Interviewer: The target is NAD(+) diphosphatase from an unclassified Marinobacterium: MKLLLAHGNRLLAFDPGRQMEFDRIGVASIVDSETEIERFTVLPGVSLIRLSVAPEDSKVVDLRAELQNSDAERFQMLSRAQQLLSWRVNHQFCGRCGTEKRFGSTEMVLICPSCTHHAYPRISPCIITLVEDGDRILLAHNARFDENRFSTLAGFVEAGESVEQAVAREIKEEAGVDIGEFRYFKSQAWPFPDSLMLAFFAQYQGGELQPDGVEITEARWFTRDELNSVTLPPKFSISRQLIDDWVNRSS

The starting nanobody, numbered sequentially like the target, is: QVKLEESGGGLVQAGRSLRLSCAASEHWHSIEEMGWFRQAPGKERESVAVIDSEGGETSYADSVKGRFTISRDNAKKTLYLQMNSLKPEDTAVYYCAAAFWGDDFYSSWGQGTQVTVSS

Predicted starting complex, target first:
């Protein structure tokens, strides 16, 4: 049984070694039992304990750093723990009647005891798309990026949309181009606070580059050689993984 | 483009304090998380302290916990790092950075400010 500790909306770690995972004996040695608010299952054999007071020797986890240095199993555990924690904290009260919700008995759901409204964990899908045209790809500079940084096009799926519609809409809105075929590359949980990042390759089909001028300040086609002239996303970013996958294909 | 401008660096004796400031010129309300990072000569850049925008939750590197405090002022659109009990090993260029809603990386960085701690 692995036990994770949290206070407020954050996971906790302890020195030495930024220890985050404990057994029952370990928890008893560092946590006053009167401070436990609740606990819930994150995964089979993994539970999260919410505390009313952070233990004196604890520190708040830098989750972005922990995720960057995690293998796939740890990435899933920490991402799920944080997304469930955020969900429990942010959906504590019923949106219909204001009554504090309780965990359901058989699945991960919060149920209002007054009006029976159900709230399941919130997951916000975000598409990330690399548009290809032969030996070149489309990258964009977002108004919020530092100078000379270019990345893939991204946006959240809107209410009523399929993923396919969101991909086409974002590319058209942000860069002014039409796409044809596209294919799924991979996805990644992103617990800040509740994103699911969905990555695609898409084929350019037509249209002239027309960045929207508000969010996207520049859109450009890049050959492999031209990628050296700009700052790309860091290697752990799913946007960078799309770019690196394309760069490494047999020409 | 977001411009992050650090200030407050300089030369300081060990055991003394400094406060760094980072002014954000645009897009303050779109920032999901901000942080201070540092890079000493010949070393990799490391995270020092981070603060999120919603809850004001903070996280610190082991080497600075209890000595450094990160904070933000929404009215001034400014991030701060209060550095107390400075040590020679704190000598580095300090960078401000921001991650925005929808980003899986820090996409905006300041130019850096030098902090030098003499013994």
């Amino acid at each position: 049984m692995k036990l994770l500790l949290a206070h407020g909306n954050r996971l906790l770690a302890f020195d030495p070694g930024r220890q985050m995972e404990f057994d029952r004996i370990g928890v008893a040695s560092i946590v006053d039992s009167e401070t436990e608010i609740e606990r819930f299952t994150v995964l089979p054999g993994v539970s999260l304990i919410r505390l009313s007071v952070a233990p004196e020797d604890s520190k708040v986890v830098d989750l972005r750093a922990e995720l960057q240095n995690s293998d796939a199993e740890r990435f899933q555990m920490l991402s799920r723990a944080q997304q469930l924690l955020s969900w429990r904290v942010n959906h504590q009260f019923c949106g219909r009647c204001g009554t504090e919700k309780r965990f359901g008995s058989t699945e991960m759901v919060l149920i209002c005891p007054s009006c029976t409204h159900h709230a399941y964990p919130r997951i916000s899908p975000c598409i990330i798309t690399l548009v290809e045209d032969g030996d070149r790809i489309l990258l964009a500079h977002n108004a919020r990026f530092d100078e000379n940084r270019f990345s893939t096009l991204a946006g959240f799926v809107e209410a009523g949309e399929s993923v396919e519609q969101a991909v086409a809409r974002e590319i058209k809105e942000e860069a002014g181009v039409d796409i044809g075929e596209f294919r799924y590359f991979k996805s990644q949980a992103w617990p800040f606070p509740d994103s699911l990042m969905l990555a695609f390759f898409a084929q350019y089909q037509g249209g002239e580059l027309q960045p929207d001028g508000v969010e996207i300040t520049e859109a450009r086609w890049f050959t492999r050689d031209e990628l050296n002239s700009v700052t790309l996303p860091p290697k752990f970013s799913i946007s960078r993984q799309l770019i690196d996958d394309w760069v490494n294909r047999s020409s | 483009q977001v411009k992050l401008e650090e200030s407050g660096g300089g030369l300081v004796q060990a055991g003394r304090s400094l406060r760094l400031s980072c002014a954000a010129s645009e897009h303050w309300h779109s920032i999901e998380e901000m942080g201070w990072f540092r890079q000493a000569p010949g070393k990799e850049r490391e995270s020092v302290a981070v603060i999120d925008s919603e809850g004001g939750e903070t996280s610190y590197a082991d080497s600075v916990k209890g000595r450094f405090t990160i904070s933000r002022d929404n009215a001034k659109k400014t991030l701060y790092l209060q550095m107390n009990s400075l040590k020679p090993e704190d000598t580095a260029v300090y960078y401000c950075a921001a991650a925005f809603w929808g980003d899986d990386f820090y996409s905006s960085w300041g130019q850096g400010t030098q902090v030098t701690v003499s013994s």

Designer: All structures and binding outcomes here are computational estimates, and none has been measured.

Interviewer: What happens with the binder swaps T58F, G102F and Y106F?

Designer: The original residues only graze the target: T58 at R10 and V60, G102 at F156 and M197, and Y106 at R64 and R149. Computed binding drops sharply, leaving no reliable pose. Added bulk at 58 or 102 may crowd the interface.

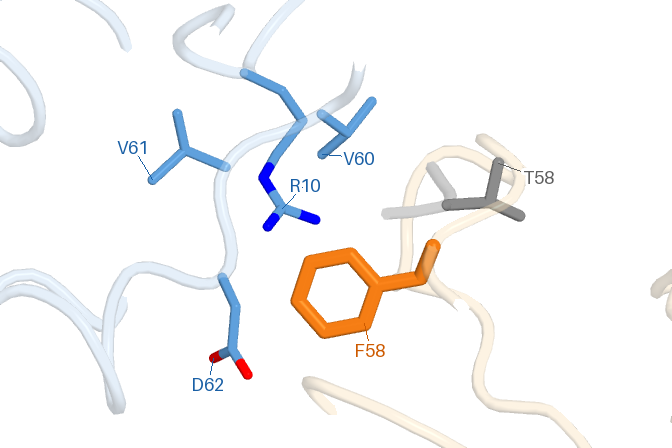
T58F beside target R10 and V60, with the old side chain gray, the new one orange and target residues blue. Throughout, dashed lines are the polar contacts of just the one model drawn; the discussion ignores those that don't recur across predictions.

Interviewer: What about E33D, E57S and W101G?

Designer: E33 forms a salt bridge with target R64, while E57 and W101 rest against target R10 and P193, respectively. The calculation strongly disfavors the trio and cannot place the binder confidently. All three side chains shrink, so they may fall short of their partners.

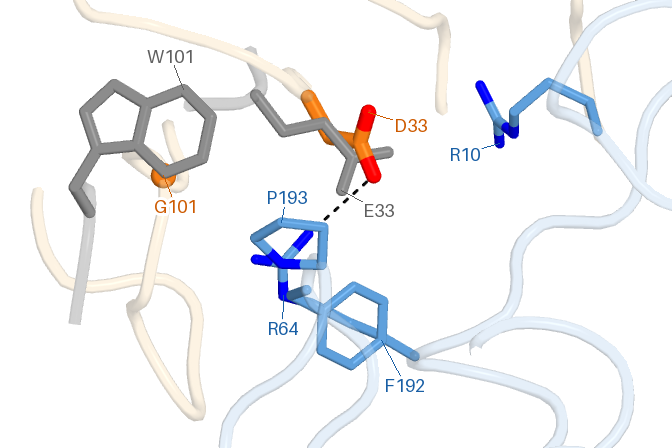
W101G and E33D near target R64 and P193.

Interviewer: And D52E with S59W?

Designer: In CDR2, D52 brushes target R10, and S59 hydrogen-bonds to the backbone of target V60. This is a predicted loss, without a dependable pose. Tryptophan may be too large for the serine's site.

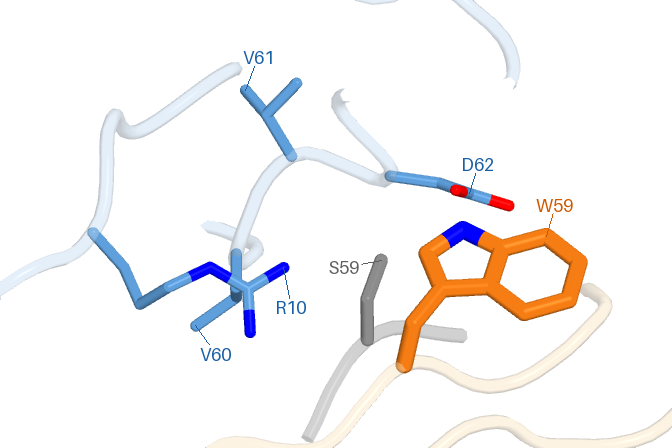
S59W beside target V60, V61 and D62.

Interviewer: How does H27Y fare?

Designer: H27, in CDR1, lightly touches target A143 and R144. Computed binding goes up, and this design becomes the template for further swaps. Tyrosine settles against target A143, probably because its larger ring reaches farther.

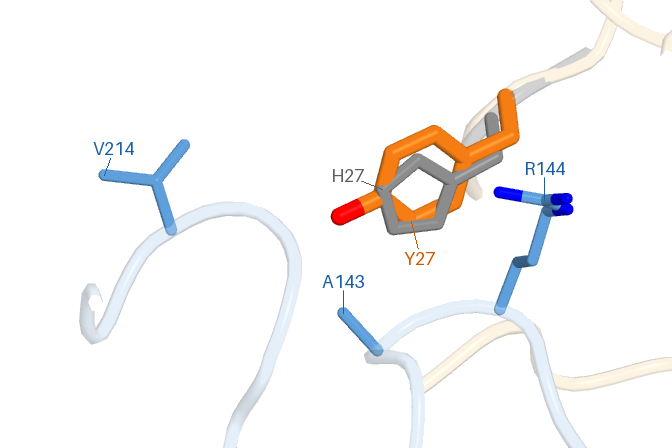
H27Y near target A143, R144 and V214.

Interviewer: What do D52A and F105M do?

Designer: In the template, D52 forms a salt bridge with target R10, and F105 lies against target R149, P233, P234 and F236. The predicted loss is large, and no trustworthy pose emerges. Removing the charge, the ring or both could be responsible.

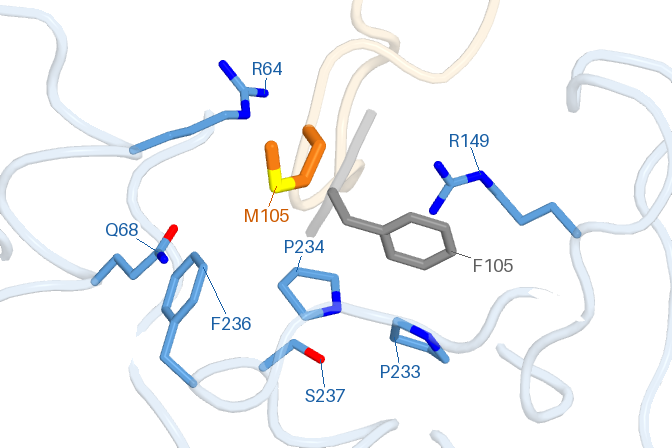
F105M among target R149, P233, P234 and F236.

Interviewer: Suppose CDR3 takes F100W, G102P and F105Y?

Designer: F100 leans on target R144, G102 skims target F156 and M197, and F105 occupies the proline-rich patch. The calculation favors the set, so all three enter the template. W100 stays on target R144, P102 makes faint contacts, and Y105 extends to target S237. Binder D104, S107 and W109 also gain hydrogen bonds. Proline may steady the loop, though no single swap can take the credit.

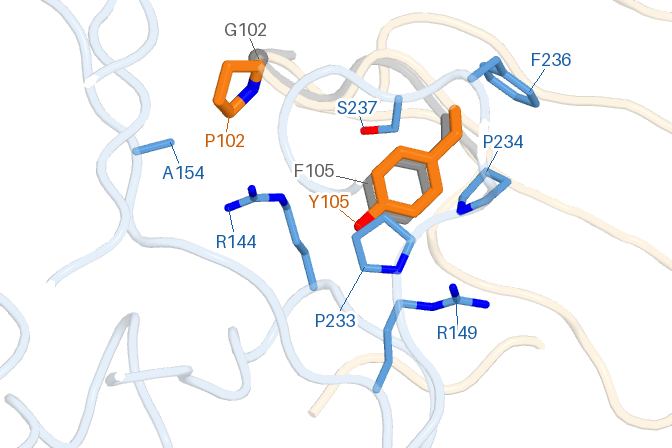
F105Y and G102P near target R144, P234 and S237.

Interviewer: Where do Y27F and S107G lead?

Designer: Y27 contacts target A143 and hydrogen-bonds to the backbone of target V214. S107 sits against target F145, with its backbone bonded to target D146 and R149. Computed binding falls steeply, and the pose is uncertain. The missing tyrosine hydroxyl may matter, or glycine may loosen the backbone pairing.

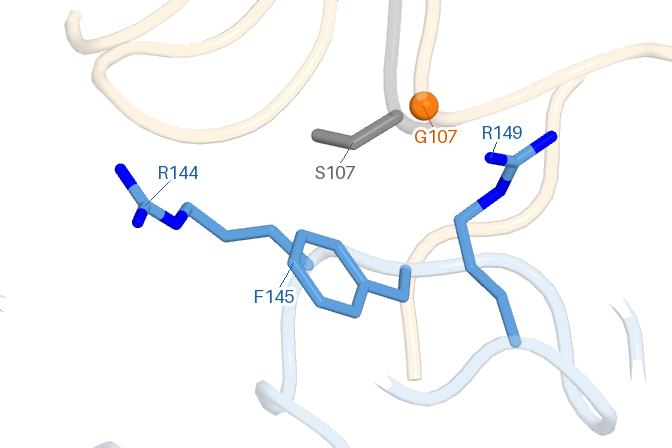
S107G beside target R144, F145 and R149.

Interviewer: How about D103W and S108V?

Designer: D103 has a salt bridge to target R144, and S108 grazes target R144 through D146. The pair brings a predicted gain and joins the template. W103 now lies against target N142 and F145, V108 remains a light contact, and binder Y27 and S107 gain contacts with target R144. The added packing plausibly outweighs the lost salt bridge.

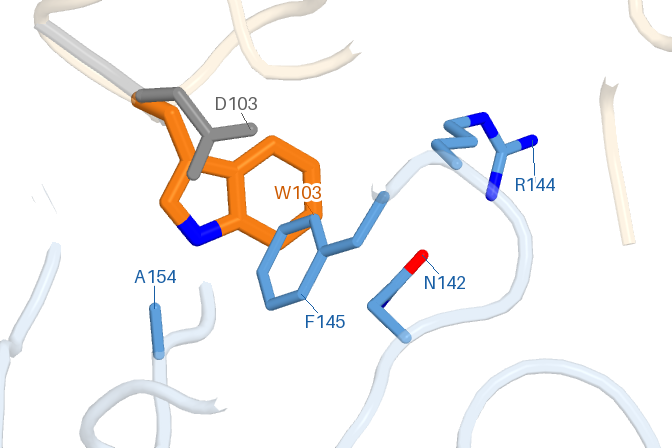
D103W near target N142, R144 and F145.

Interviewer: What follows from W100F, W101K and V108S?

Designer: W100 rests on target R144, and V108 brushes the same loop. W101 now covers target F156 and hydrogen-bonds to target S195. This trial is heavily disfavored and yields no convincing pose. Lysine is probably a poor substitute for that broad ring, although the two reversions may contribute.

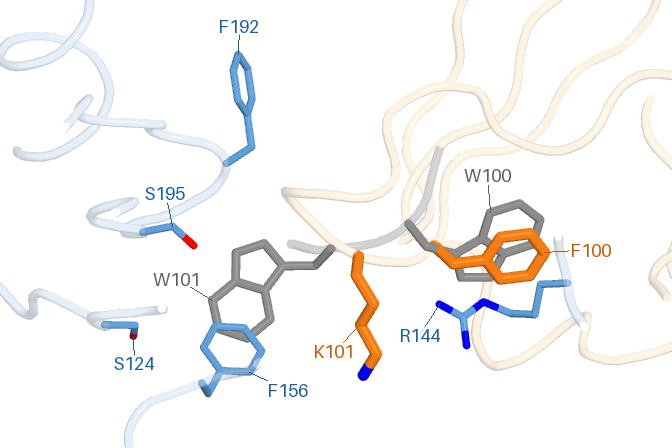
W101K and W100F near target R144, F156 and S195.

Interviewer: And S30D with E32D, in CDR1?

Designer: S30 just reaches target R144, while E32 pairs with target R64 and touches target F192. Computed binding goes down. Both aspartates form salt bridges, D30 to target R144 and D32 to target R64, but the contact with target F192 disappears. An extra charge pair seems to be no guarantee of improvement.

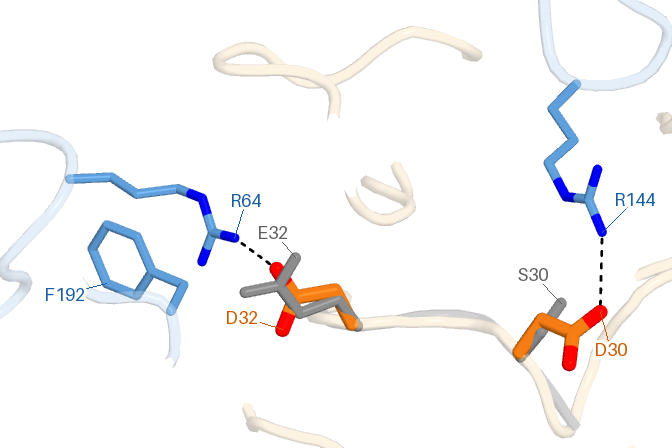
E32D and S30D near target R64, R144 and F192.

Interviewer: What does S59D do alone?

Designer: S59 hydrogen-bonds to the target backbone at V60 and D62. The result is a large predicted loss. The new aspartate sits close to target D62, which suggests repulsion where a neutral hydroxyl fits.

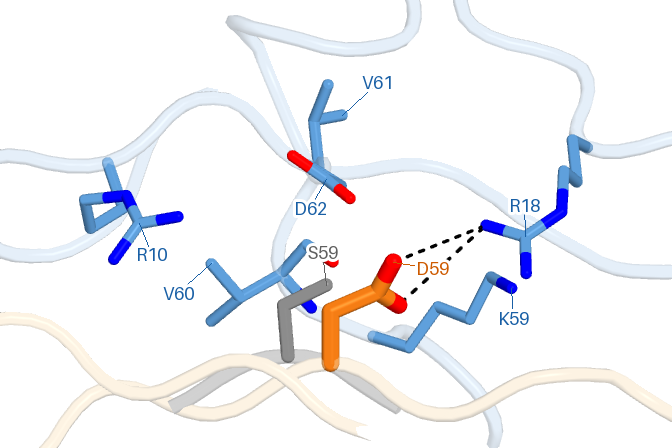
S59D beside target V60 and D62.

Interviewer: How do E33A and E57S compare with the template?

Designer: E33 pairs with target R64, though near the negative target D62. E57 lies along target R10 and makes a backbone hydrogen bond to it. The calculation disfavors the pair. A33 scarcely reaches the arginine, S57 keeps its packing but not its bond, and binder S59 loses its bond to target V60. These polar contacts apparently outweigh any relief from repulsion.

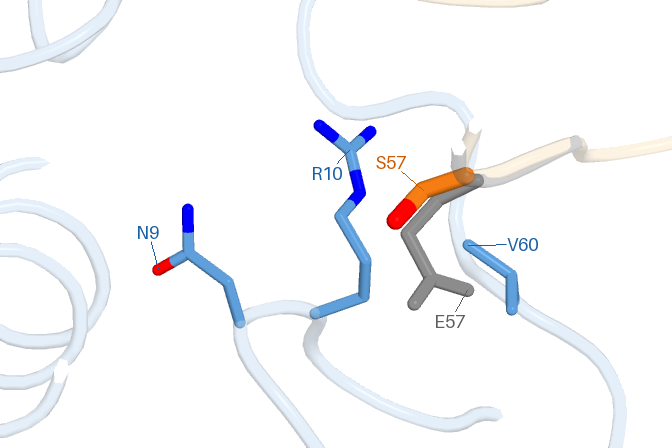
E57S near target N9, R10 and V60.

Interviewer: What if E33A comes with Y27H?

Designer: Y27 presses against target A143 and R144, and E33 holds target R64. Computed binding drops a long way, with no reliable pose. That fits the earlier preference for tyrosine, probably compounded by removing the salt bridge.

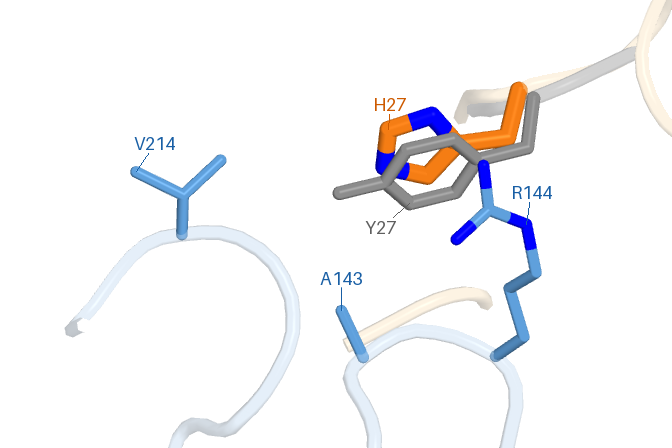
Y27H, overlaid on the template's pose, near target A143, R144 and V214.

Interviewer: And T58K with Y105P?

Designer: T58 skims target R10 and V60, while Y105 covers the target patch around P233, P234 and F236. The predicted loss is severe, and the binder's placement is unresolved. Proline removes the aromatic ring and restricts the backbone, while lysine could repel target R10.

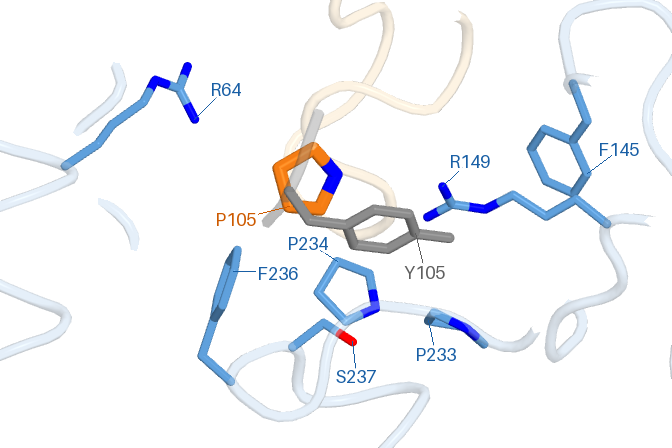
Y105P among target R149, P233, P234 and F236.

Interviewer: What comes of E32D and Y105F?

Designer: E32 contacts target R64 and F192, and Y105 occupies that same patch. Computed binding is essentially unchanged, so the template stays. D32 keeps the salt bridge, and F105 still meets target P233, P234 and F236. The hydroxyl therefore looks dispensable. S30D also becomes the likelier cause of the earlier loss with E32D, though its contacts don't show why.

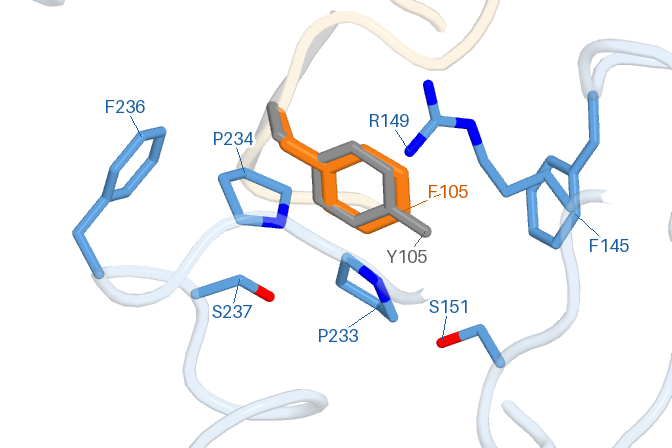
Y105F near target F145, P233, P234 and F236.

Interviewer: What about W100F, W101G and D104A?

Designer: W100 meets target R144, and W101 meets target F156 and S195. D104 nestles against target W190 and M197, hydrogen-bonding to target Q188, S237 and the I238 backbone. The calculation strongly disfavors this trial. F100 keeps its partner, but G101 has no stable contact, and A104 retains only target W190. Losing the ring at 101 and the polar network at 104 probably explains much of it.

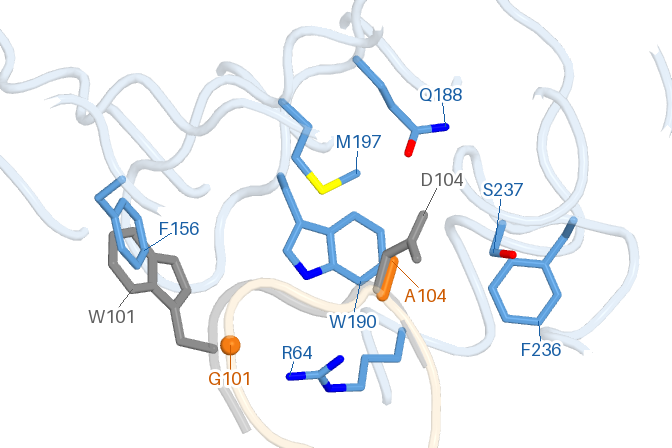
D104A and W101G near target F156, Q188, W190 and S237.

Interviewer: How does S53M turn out?

Designer: S53, in CDR2, has no consistent contact with the target. The swap gives a predicted gain and is kept. Methionine makes no lasting contact either, and binder D52 loses its salt bridge to target R10, so the contacts don't explain the result.

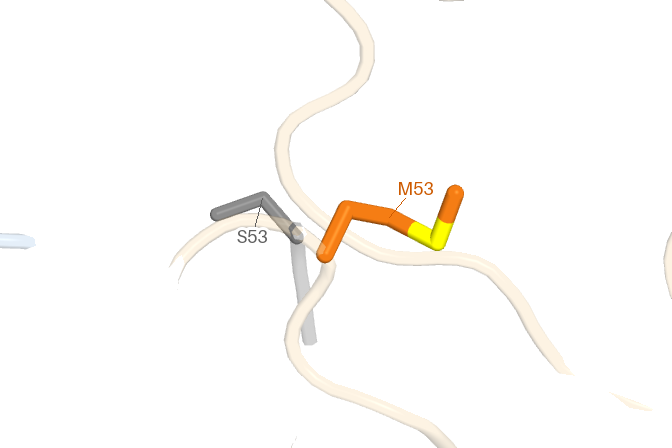
S53M, with no target residue close enough to draw.

Interviewer: Which design is best overall?

Designer: The one carrying H27Y, S53M, F100W, G102P, D103W, F105Y and S108V. Its interface is confidently modelled, and its computed binding is far above the starting design's: QVKLEESGGGLVQAGRSLRLSCAASEYWHSIEEMGWFRQAPGKERESVAVIDMEGGETSYADSVKGRFTISRDNAKKTLYLQMNSLKPEDTAVYYCAAAWWPWDYYSVWGQGTQVTVSS

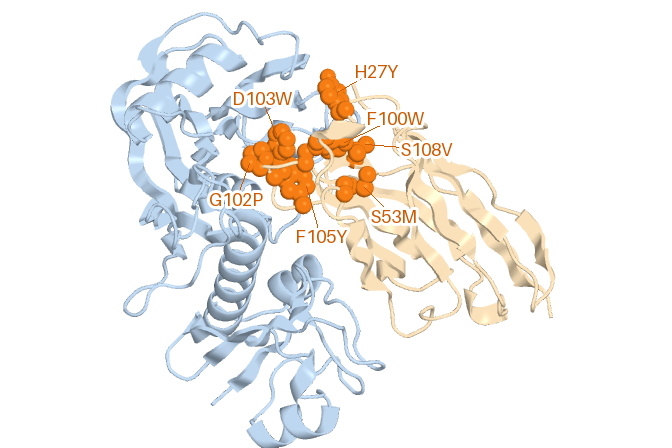
The final complex, with the target pale blue, the binder pale orange and changed side chains as orange spheres.

Interviewer: What does this target want from a binder?

Designer: The predictions favor an aromatic CDR3: W100 on target R144, W101 on target F156, W103 on target N142 and F145, and tyrosine or phenylalanine at 105 against target P233, P234 and F236. Between the rings, they favor proline at 102 and a hydrogen-bonding aspartate at 104, with S107 pairing with the backbone of target D146. Most of these preferences come from combined swaps, so individual contributions remain uncertain.

Elsewhere they favor tyrosine at 27, acidic residues at 32 and 33 facing target R64, a small neutral hydrogen-bonding residue at 59 and, for unclear reasons, methionine at 53. They argue against negative charge at 59, and against combinations that add bulk there, strip the aromatic rings from 101 or 105, remove the acids at 33 or 104, or put glycine at 107.